# Mutations in an antibody Fv against a DUF4189 domain-containing protein

The target is a DUF4189 domain-containing protein from Alcaligenaceae: MDCSVEGKVAFAQGHAYHFATVDAALAFHACVTGGGAVEQCAAQHGCTRRVELEDVEAQEEAERREDDRPGATP

The starting Fv, numbered sequentially along each chain: VH: QVQLVQSGAEVKKPGSSVKVSCKASGYMFTIFGIHWVRQAPGQGLEWMGIINTYYGRAYYNQRFKGRVTITADESTSTAYMELSSLRSEDTAVYYCARLDLDLKVLAYWGQGTLVTVSS VL: DIVMTQTPLSLSVTPGQPASISCRSSQSLVESNGDTYLHWYLQKPGQSPQLLIYKASNRASGVPDRFSGSGSGTDFTLKISRVEAEDVGVYYCMQNFGGLNTFGQGTKLEIK

Modelled complex:
């Protein structure tokens, strides 16, 4: 059962599932590791956004490149 | 080999509480939750809840209205189910159970603990 | 909550004859990837439940091939092609689709 929780986000089956609260994310984790269908567990516990992890990495990398354009300073 | 061994039968009076234990062996305790299921005499199986042994949090069937507390002690690889304010209709066999990783379904069951509630 | 309804609740079968048990869920138990979260258990007299069929149609290890499961969506069937004396007990369907597990009422199988 590869499922982990970090704050309001749970990671399962190559996706990041976002929740309104930490308790909802932990309930999702218990649902999945207890044998529930991942997408049904997400719906039941109020998942607000699901993001494919490869897409998250690509989007973060694109945003980093945009910040590195000439004229940008920290 | 996965084993779930439960505490022995108990006889209780109405209004008291009971705490049933489920000692797990043969696997790393925190990887799998422990489910609790009960069965009243001559009746069907009723799922009560699960303890998430990794995070130490329990999740319940709402039918038990906060009378059930499910906990775990990682140091002894033991899960507990405590039922309070006992009534005669709580007379049942109580089972603990664990998921099979590959099948994603309850496959390992304790031997059951009979709790009898009588005056 | 997902409601599971079994029929019949009691079944009396002559040894060697077939048996069929139906289970209906109040909503689909199929995830988008095709997996079906419907399972069958047998509880023999005086014993803990034993997994018989998982994901609608897969026999658990050690289960004889006279047991078969079928169905999809909301309607599921367990069949025993030739009932034997050791098949006596109560059969339960169970769903774990959303982690809040629900059992059917059970079907008691007896030998005539």
């Amino acid at each position: 059962m590869d499922c982990s929780v970090e704050g309001k986000v749970a990671f399962a089956q190559g996706h990041a599932y976002h929740f309104a609260t930490v308790d909802a994310a932990l309930a999702f984790h218990a649902c999945v590791t207890g044998g529930g269908a991942v997408e049904q567990c997400a719906a039941q516990h109020g998942c607000t956004r699901r993001v494919e992890l490869e897409d998250v990495e690509a989007q973060e990398e694109a945003e980093r490149r945009e910040d590195d354009r000439p004229g940008a300073t920290p | 080999q996965v084993q779930l061994v439960q505490s022995g039968a108990e006889v209780k009076k109405p209004g008291s509480s009971v705490k049933v234990s489920c000692k797990a062996s043969g696997y790393m305790f925190t990887i799998f939750g422990i489910h609790w299921v009960r069965q009243a005499p001559g009746q069907g199986l009723e799922w009560m809840g699960i303890i998430n042994t990794y995070y130490g949090r329990a999740y319940y069937n709402q039918r038990f209205k906060g009378r059930v507390t499910i906990t775990a002690d990682e140091s002894t690889s033991t899960a507990y189910m405590e039922l309070s304010s006992l009534r005669s209709e709580d007379t049942a066999v109580y089972y603990c159970a664990r998921l099979d990783l590959d099948l994603k379904v309850l496959a390992y069951w304790g031997q059951g603990t009979l709790v009898t509630v009588s005056s | 909550d997902i409601v599971m309804t079994q029929t019949p609740l009691s079944l009396s079968v002559t040894p060697g004859q077939p048996a069929s048990i139906s289970c209906r869920s109040s909503q689909s138990l199929v995830e988008s990837n095709g997996d079906t979260y419907l399972h069958w258990y047998l509880q023999k007299p005086g014993q803990s439940p034993q997994l018989l069929i998982y994901k609608a149609s897969n026999r658990a290890s050690g289960v004889p091939d006279r047991f078969s499961g079928s169905g999809s969506g909301t309607d599921f069937t367990l069949k025993i092609s030739r009932v034997e004396a050791e098949d006596v007990g109560v059969y339960y369907c169970m769903q774990n689709f959303g982690g809040l597990n629900t059992f059917g009422q059970g079907t008691k199988l007896e030998i005539k």

All structures and outcomes described here are a model's predictions, and none has been checked by experiment.

Step 1. VL E31L, in CDR-L1, lowers predicted affinity relative to the starting design, which remains the incumbent. VL Glu31 rests against target Ala37 and hydrogen-bonds to the backbone of Val38 and Glu39, at the start of a helix. The mutant cannot be placed reliably. Helix starts generally welcome acidic groups, so a hydrocarbon side chain probably suits this spot poorly.

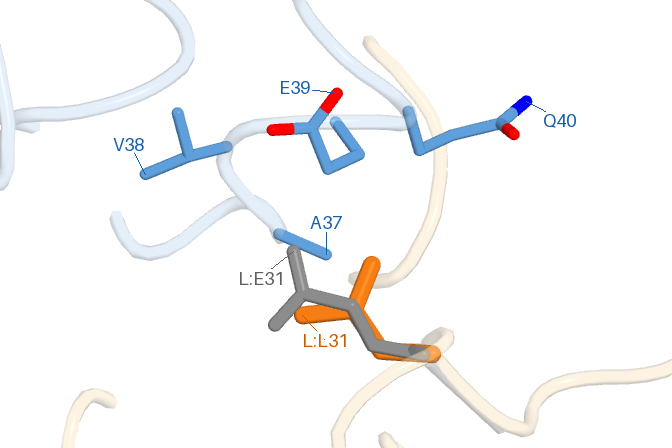
VL E31L overlaid on the earlier pose near target Ala37 to Gln40, with the old side chain gray, the new one orange and the target's residues blue. Here and below, any dashes link polar atoms that lie close in one sampled model; only those that persist from model to model count as bonds in the text.

Step 2. With VH L99Y, in CDR-H3, predicted affinity decreases. VH Leu99 lies against target Gly34 and Gly35, where the absence of side chains allows a close approach. No dependable complex emerges with tyrosine, whose ring may be too large for the space, so leucine stays.

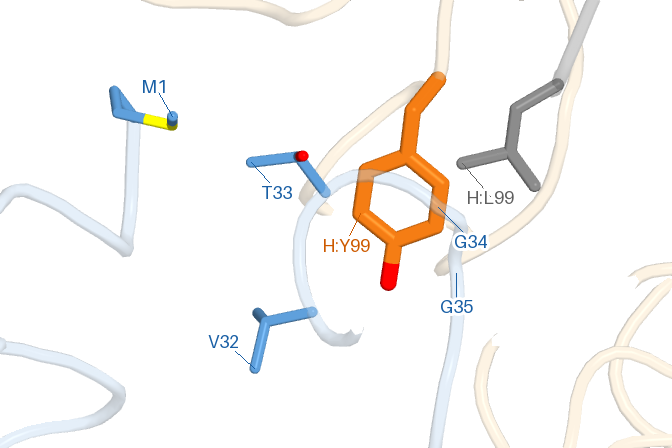
VH L99Y beside target Met1 and Val32 to Gly35.

Step 3. VL Y37N/F97W has lower predicted affinity and is dropped. In the incumbent, both VL rings touch target Ala37, and VL Phe97 in CDR-L3 also meets target Gln40 and shares a main-chain hydrogen bond with Ala37. Removing one ring and enlarging the other may spoil this fit, though the mutant's placement is uncertain.

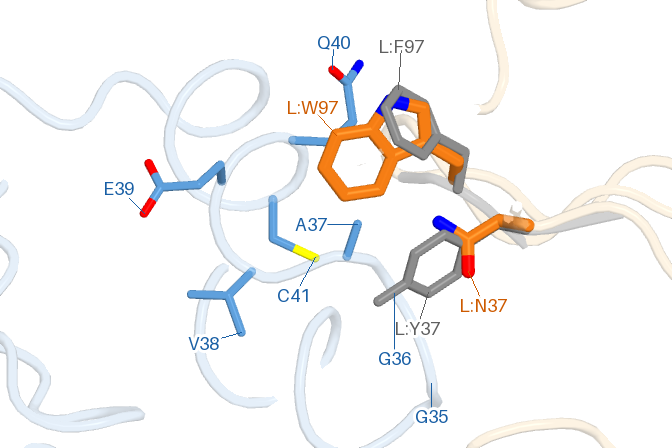
VL Y37N/F97W on the earlier pose, with target Gly35 to Cys41.

Step 4. Combining VH L101I with VL E31L/Y37F decreases predicted affinity, and the incumbent stands. The mutations reshape the VH side chain touching target Met1 and remove a carboxylate and a hydroxyl near target Ala37. The new contacts are unresolved. VL E31L is unfavorable alone, so the other two cannot be judged.

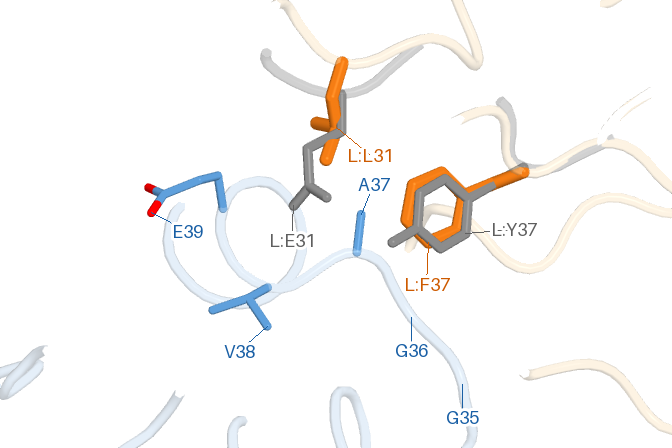
VL E31L/Y37F on the earlier pose, with target Gly35 to Glu39.

Step 5. Predicted affinity is lower with VH Y59K, in CDR-H2. VH Tyr59 covers Ala27 and Ala30 on a target helix and hydrogen-bonds to the backbone of Leu26 and Ala27. The model finds no convincing arrangement with lysine, which is probably a poor cover for these small nonpolar residues. Tyrosine is retained.

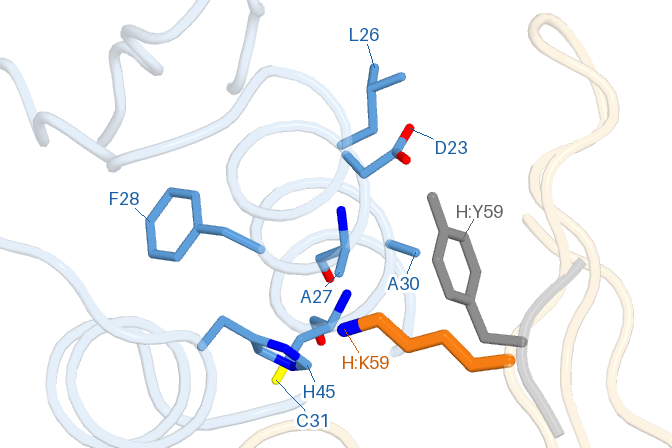
VH Y59K on the earlier pose, near target Leu26, Ala27 and Ala30.

Step 6. VH Y55V/K104Q with VL F97H gives lower predicted affinity and is set aside. VH Tyr55 nestles against target Val5, Leu26 and His29 and hydrogen-bonds to the Val5 backbone, while VH Lys104 only grazes target Gln13 and Gly35. Shrinking VH Tyr55 and making VL Phe97 more polar could weaken two patches, but there is no trustworthy pose to confirm it.

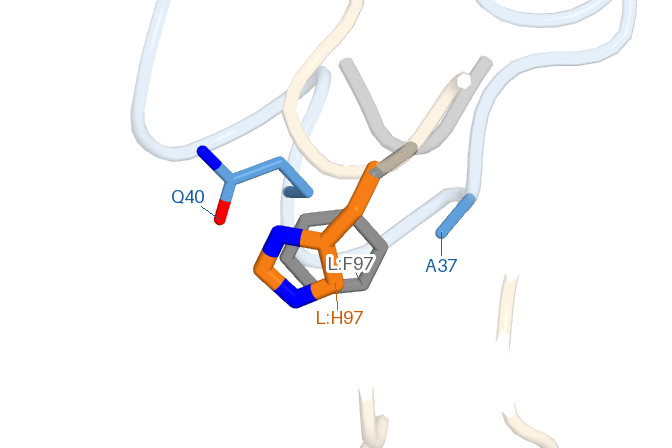
VL F97H on the earlier pose, with target Ala37 and Gln40.

Step 7. For VH L99G/L101V, predicted affinity decreases, so both leucines stay. The mutations remove the side chain covering target Gly34 and Gly35 and shorten the one reaching Met1. The binding geometry is unclear, but lost packing and a more flexible CDR-H3 are plausible causes.

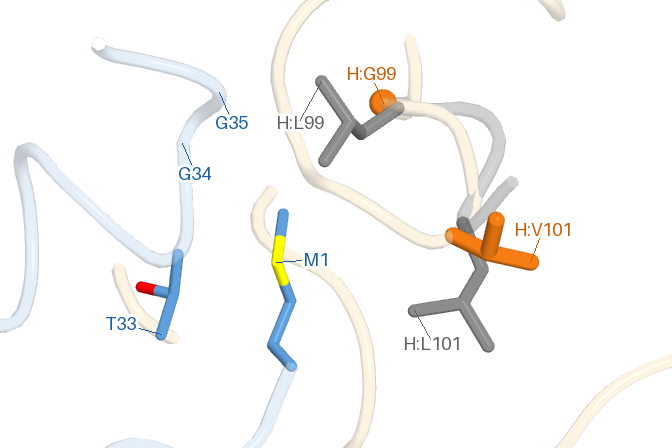
VH L99G/L101V on the earlier pose, with target Met1 and Thr33 to Gly35.

Step 8. With VH Y55F/K104R, predicted affinity increases greatly, and this design becomes the incumbent. VH Phe55 gives up the hydrogen bond to target Val5 but still contacts Val5, Leu26 and His29. Where lysine hardly reached the target, VH Arg104 lies against Gly35 and hydrogen-bonds to the backbone of Val32 and Gly36. Elsewhere, VL Glu31 gains packing against target Glu39, and VH Tyr59 loses its bond to target Leu26. Arginine's ability to bridge backbone carbonyls is a likely source of the gain, although neither mutation is tested alone.

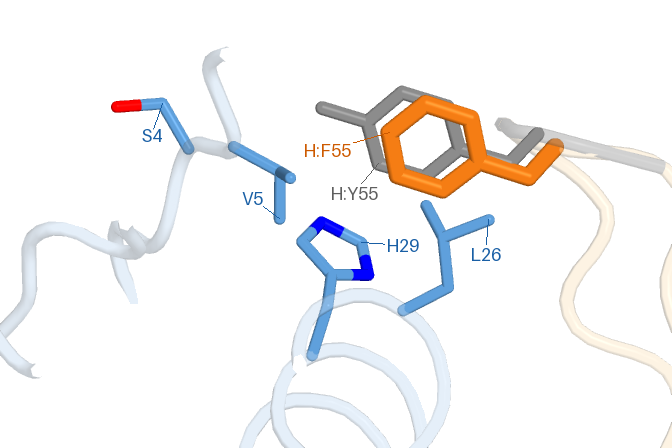
VH Y55F beside target Ser4, Val5, Leu26 and His29.

Step 9. VH N52I/F55H, in CDR-H2, leaves predicted affinity about the same and is not adopted. VH Ile52 keeps asparagine's contact with target Ala30 but trades a hydrogen bond to His29 for packing against Thr33. VH His55 retains only target Leu26, and a bond from VH His35 to the target Gly34 backbone disappears. The new packing may offset these losses.

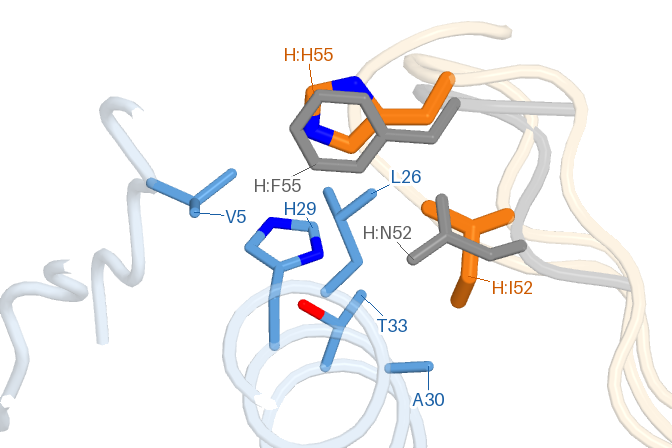
VH N52I/F55H beside target Val5, Leu26, His29, Ala30 and Thr33.

Step 10. VL F97P decreases predicted affinity sharply and is discarded. Proline has no aromatic ring to lay against target Ala37 and Gln40. It also lacks an amide hydrogen and constrains the loop, which could disrupt the main-chain bond to Ala37. This is an inference, as the mutant has no well-defined pose.

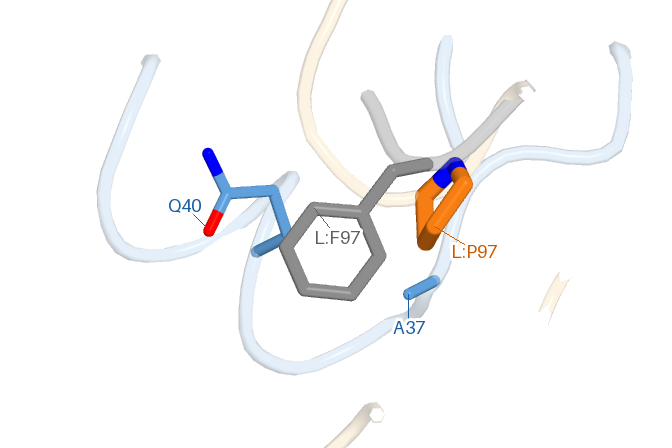
VL F97P on the earlier pose, with target Ala37 and Gln40.

Step 11. Predicted affinity is much lower for VH N52D/F55Y/R104E, and the incumbent holds. The mutant cannot be docked with confidence. Glutamate cannot donate arginine's hydrogen bonds to target Val32 and Gly36, which may explain much of the loss. The new charge near target His29 and the restored tyrosine hydroxyl could also contribute.

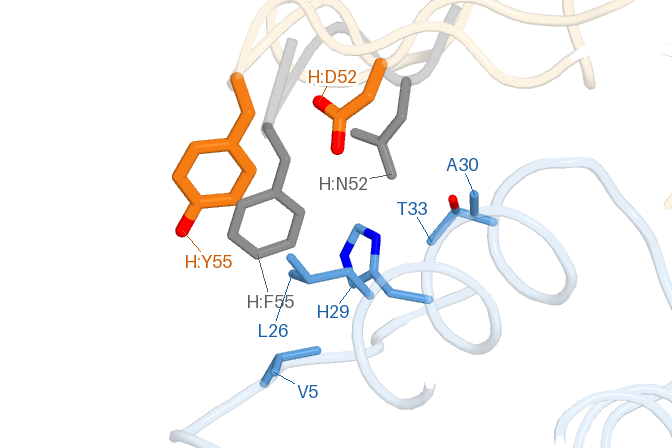
VH N52D/F55Y on the earlier pose, with target Val5, Leu26, His29, Ala30 and Thr33.

Step 12. VL G99L, in CDR-L3, gives far lower predicted affinity and is not kept. VL Gly99 only brushes target Cys31 and Gln44, whereas leucine presses against Cys31 and bonds to Gln44 through its own backbone. VH Asn52 loses contact with target Ala30, but these changes do not explain so large a decrease.

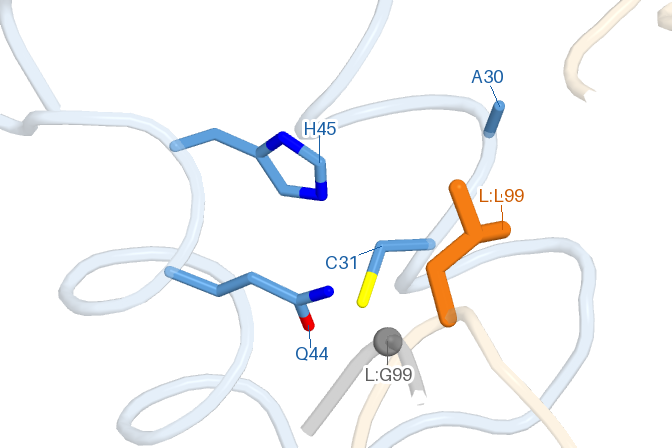
VL G99L beside target Ala30, Cys31, Gln44 and His45.

Step 13. After VL E31D, predicted affinity is essentially unchanged, and glutamate stays. The shorter aspartate just skims target Ala37 and loses the bonds to Val38 and Glu39, while VH His35 loses its bond to target Gly34. Set beside the leucine of step 1, this suggests that charge or polarity matters more here than the particular hydrogen bonds.

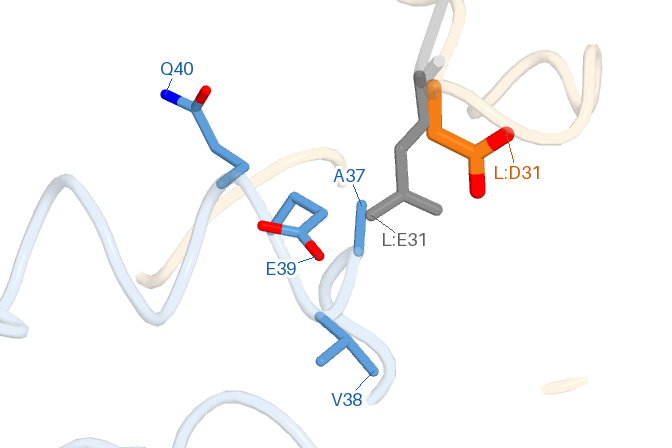
VL E31D beside target Ala37 to Gln40.

Step 14. With VL Q27L/G99R, predicted affinity decreases steeply, and neither mutation is retained. Both original residues make only glancing contact, VL Gln27 with target Gln40 and VL Gly99 with target Cys31 and Gln44. A bulky, charged arginine may fit badly beside Cys31, but the pose is uncertain and the two effects cannot be separated.

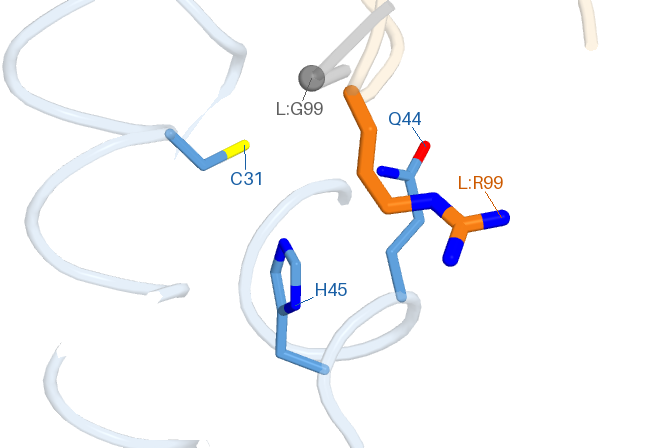
VL G99R on the earlier pose, with target Cys31, Gln44 and His45.

Step 15. VH L99Y with VL E31D/S32A has much lower predicted affinity, leaving the incumbent in place. No reliable complex is modelled. VL Ser32 scarcely reaches target Glu39, and VL E31D alone is neutral. Crowding of target Gly34 and Gly35 by tyrosine is therefore the leading suspect, consistent with step 2.

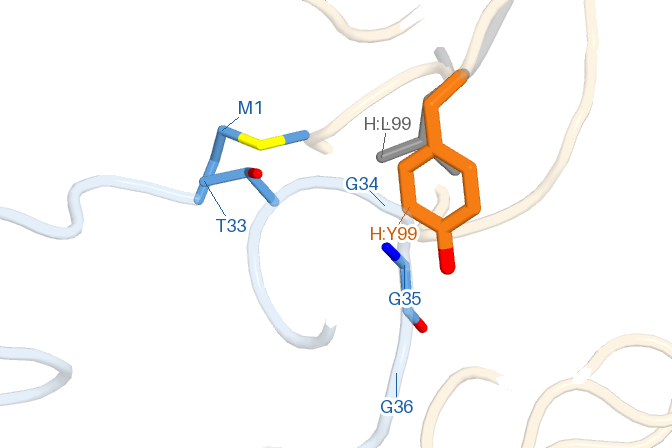
VH L99Y on the earlier pose, with target Met1 and Thr33 to Gly36.

Step 16. VH G33D, in CDR-H1, increases predicted affinity and joins the incumbent. Glycine makes no lasting contact, whereas aspartate sits against target Thr33 and hydrogen-bonds to both that residue and the Gly34 backbone. VH Asn52 also gains a bond to target Thr33. A short hydrogen-bond acceptor appears to complete a polar network around the threonine hydroxyl.

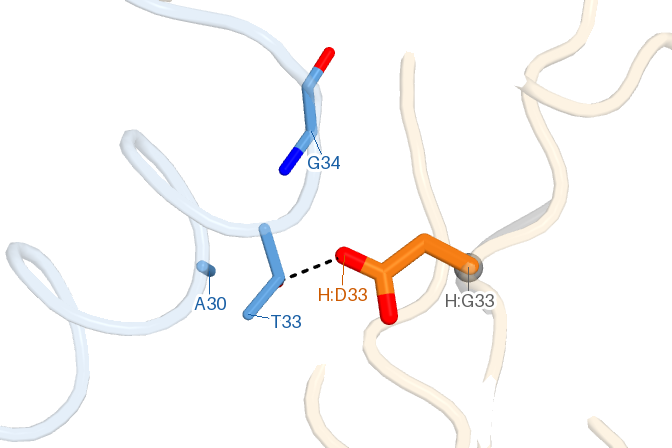
VH G33D beside target Ala30, Thr33 and Gly34.

Step 17. Predicted affinity is higher for VH F32Y with VL D35E/G99M, and all three are carried forward. Neither VH position 32 nor VL position 35 steadily touches the target, before or after. VL Met99 replaces glycine's marginal contacts with packing against target Ala30, Cys31 and His45, and its backbone bonds to Gln44. VH Tyr59 also picks up a bond to the target Ala27 backbone. Flexible, unbranched methionine may fit where branched leucine and charged arginine do not, though its contribution is not isolated.

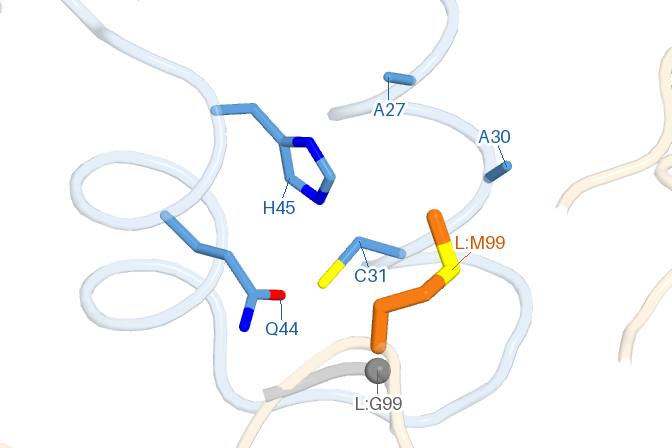
VL G99M beside target Ala27, Ala30, Cys31, Gln44 and His45.

The best design overall carries VH F32Y/G33D/Y55F/K104R and VL D35E/G99M. Its predicted affinity is far higher than that of the starting Fv, and its interface is modelled with confidence.

Its sequence is: VH: QVQLVQSGAEVKKPGSSVKVSCKASGYMFTIYDIHWVRQAPGQGLEWMGIINTYFGRAYYNQRFKGRVTITADESTSTAYMELSSLRSEDTAVYYCARLDLDLRVLAYWGQGTLVTVSS VL: DIVMTQTPLSLSVTPGQPASISCRSSQSLVESNGETYLHWYLQKPGQSPQLLIYKASNRASGVPDRFSGSGSGTDFTLKISRVEAEDVGVYYCMQNFGMLNTFGQGTKLEIK

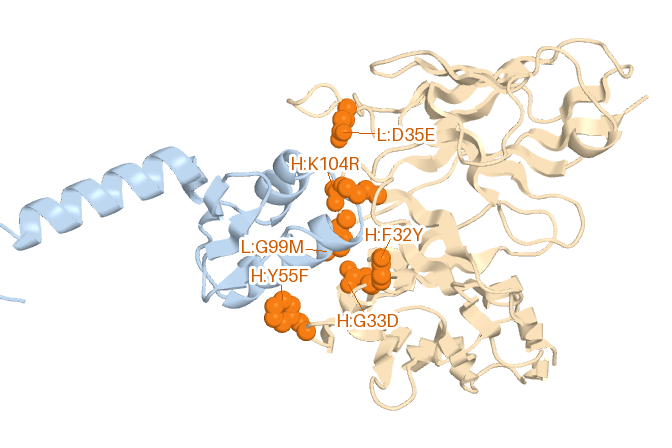
The whole final complex, with the target pale blue, the Fv pale orange and the side chains that differ from the start as orange spheres.

The predictions favor a binder that grips the target's exposed backbone from Val32 to Glu39. The hydrogen bonds come from VH His35 and Arg104, VL Asn96 and Glu31, and the main chain of VL Phe97. Around them, the preferred packing uses leucine at VH 99 over the target's glycines and aromatic rings at VL 37 and 97 beside target Ala37. Either acidic residue serves at VL 31.

Along the target helix from Asp23 to Gly34, the favored design has a salt bridge from VH Arg57 to target Asp23, rings at VH 55 and 59 over the nonpolar face, and a short acid at VH 33 facing target Thr33. VH Asn52 supports that polar site, although isoleucine is tolerated together with VH His55. Methionine at VL 99 appears to suit the space between target Cys31 and His45.

The predictions argue against leucine at VL 31 or VL 99, proline at VL 97, lysine at VH 59 and tyrosine at VH 99. Less certainly, because the evidence comes from combined mutations, they also disfavor an acid at VH 104, arginine at VL 99 and trimming the CDR-H3 leucines at VH 99 and 101.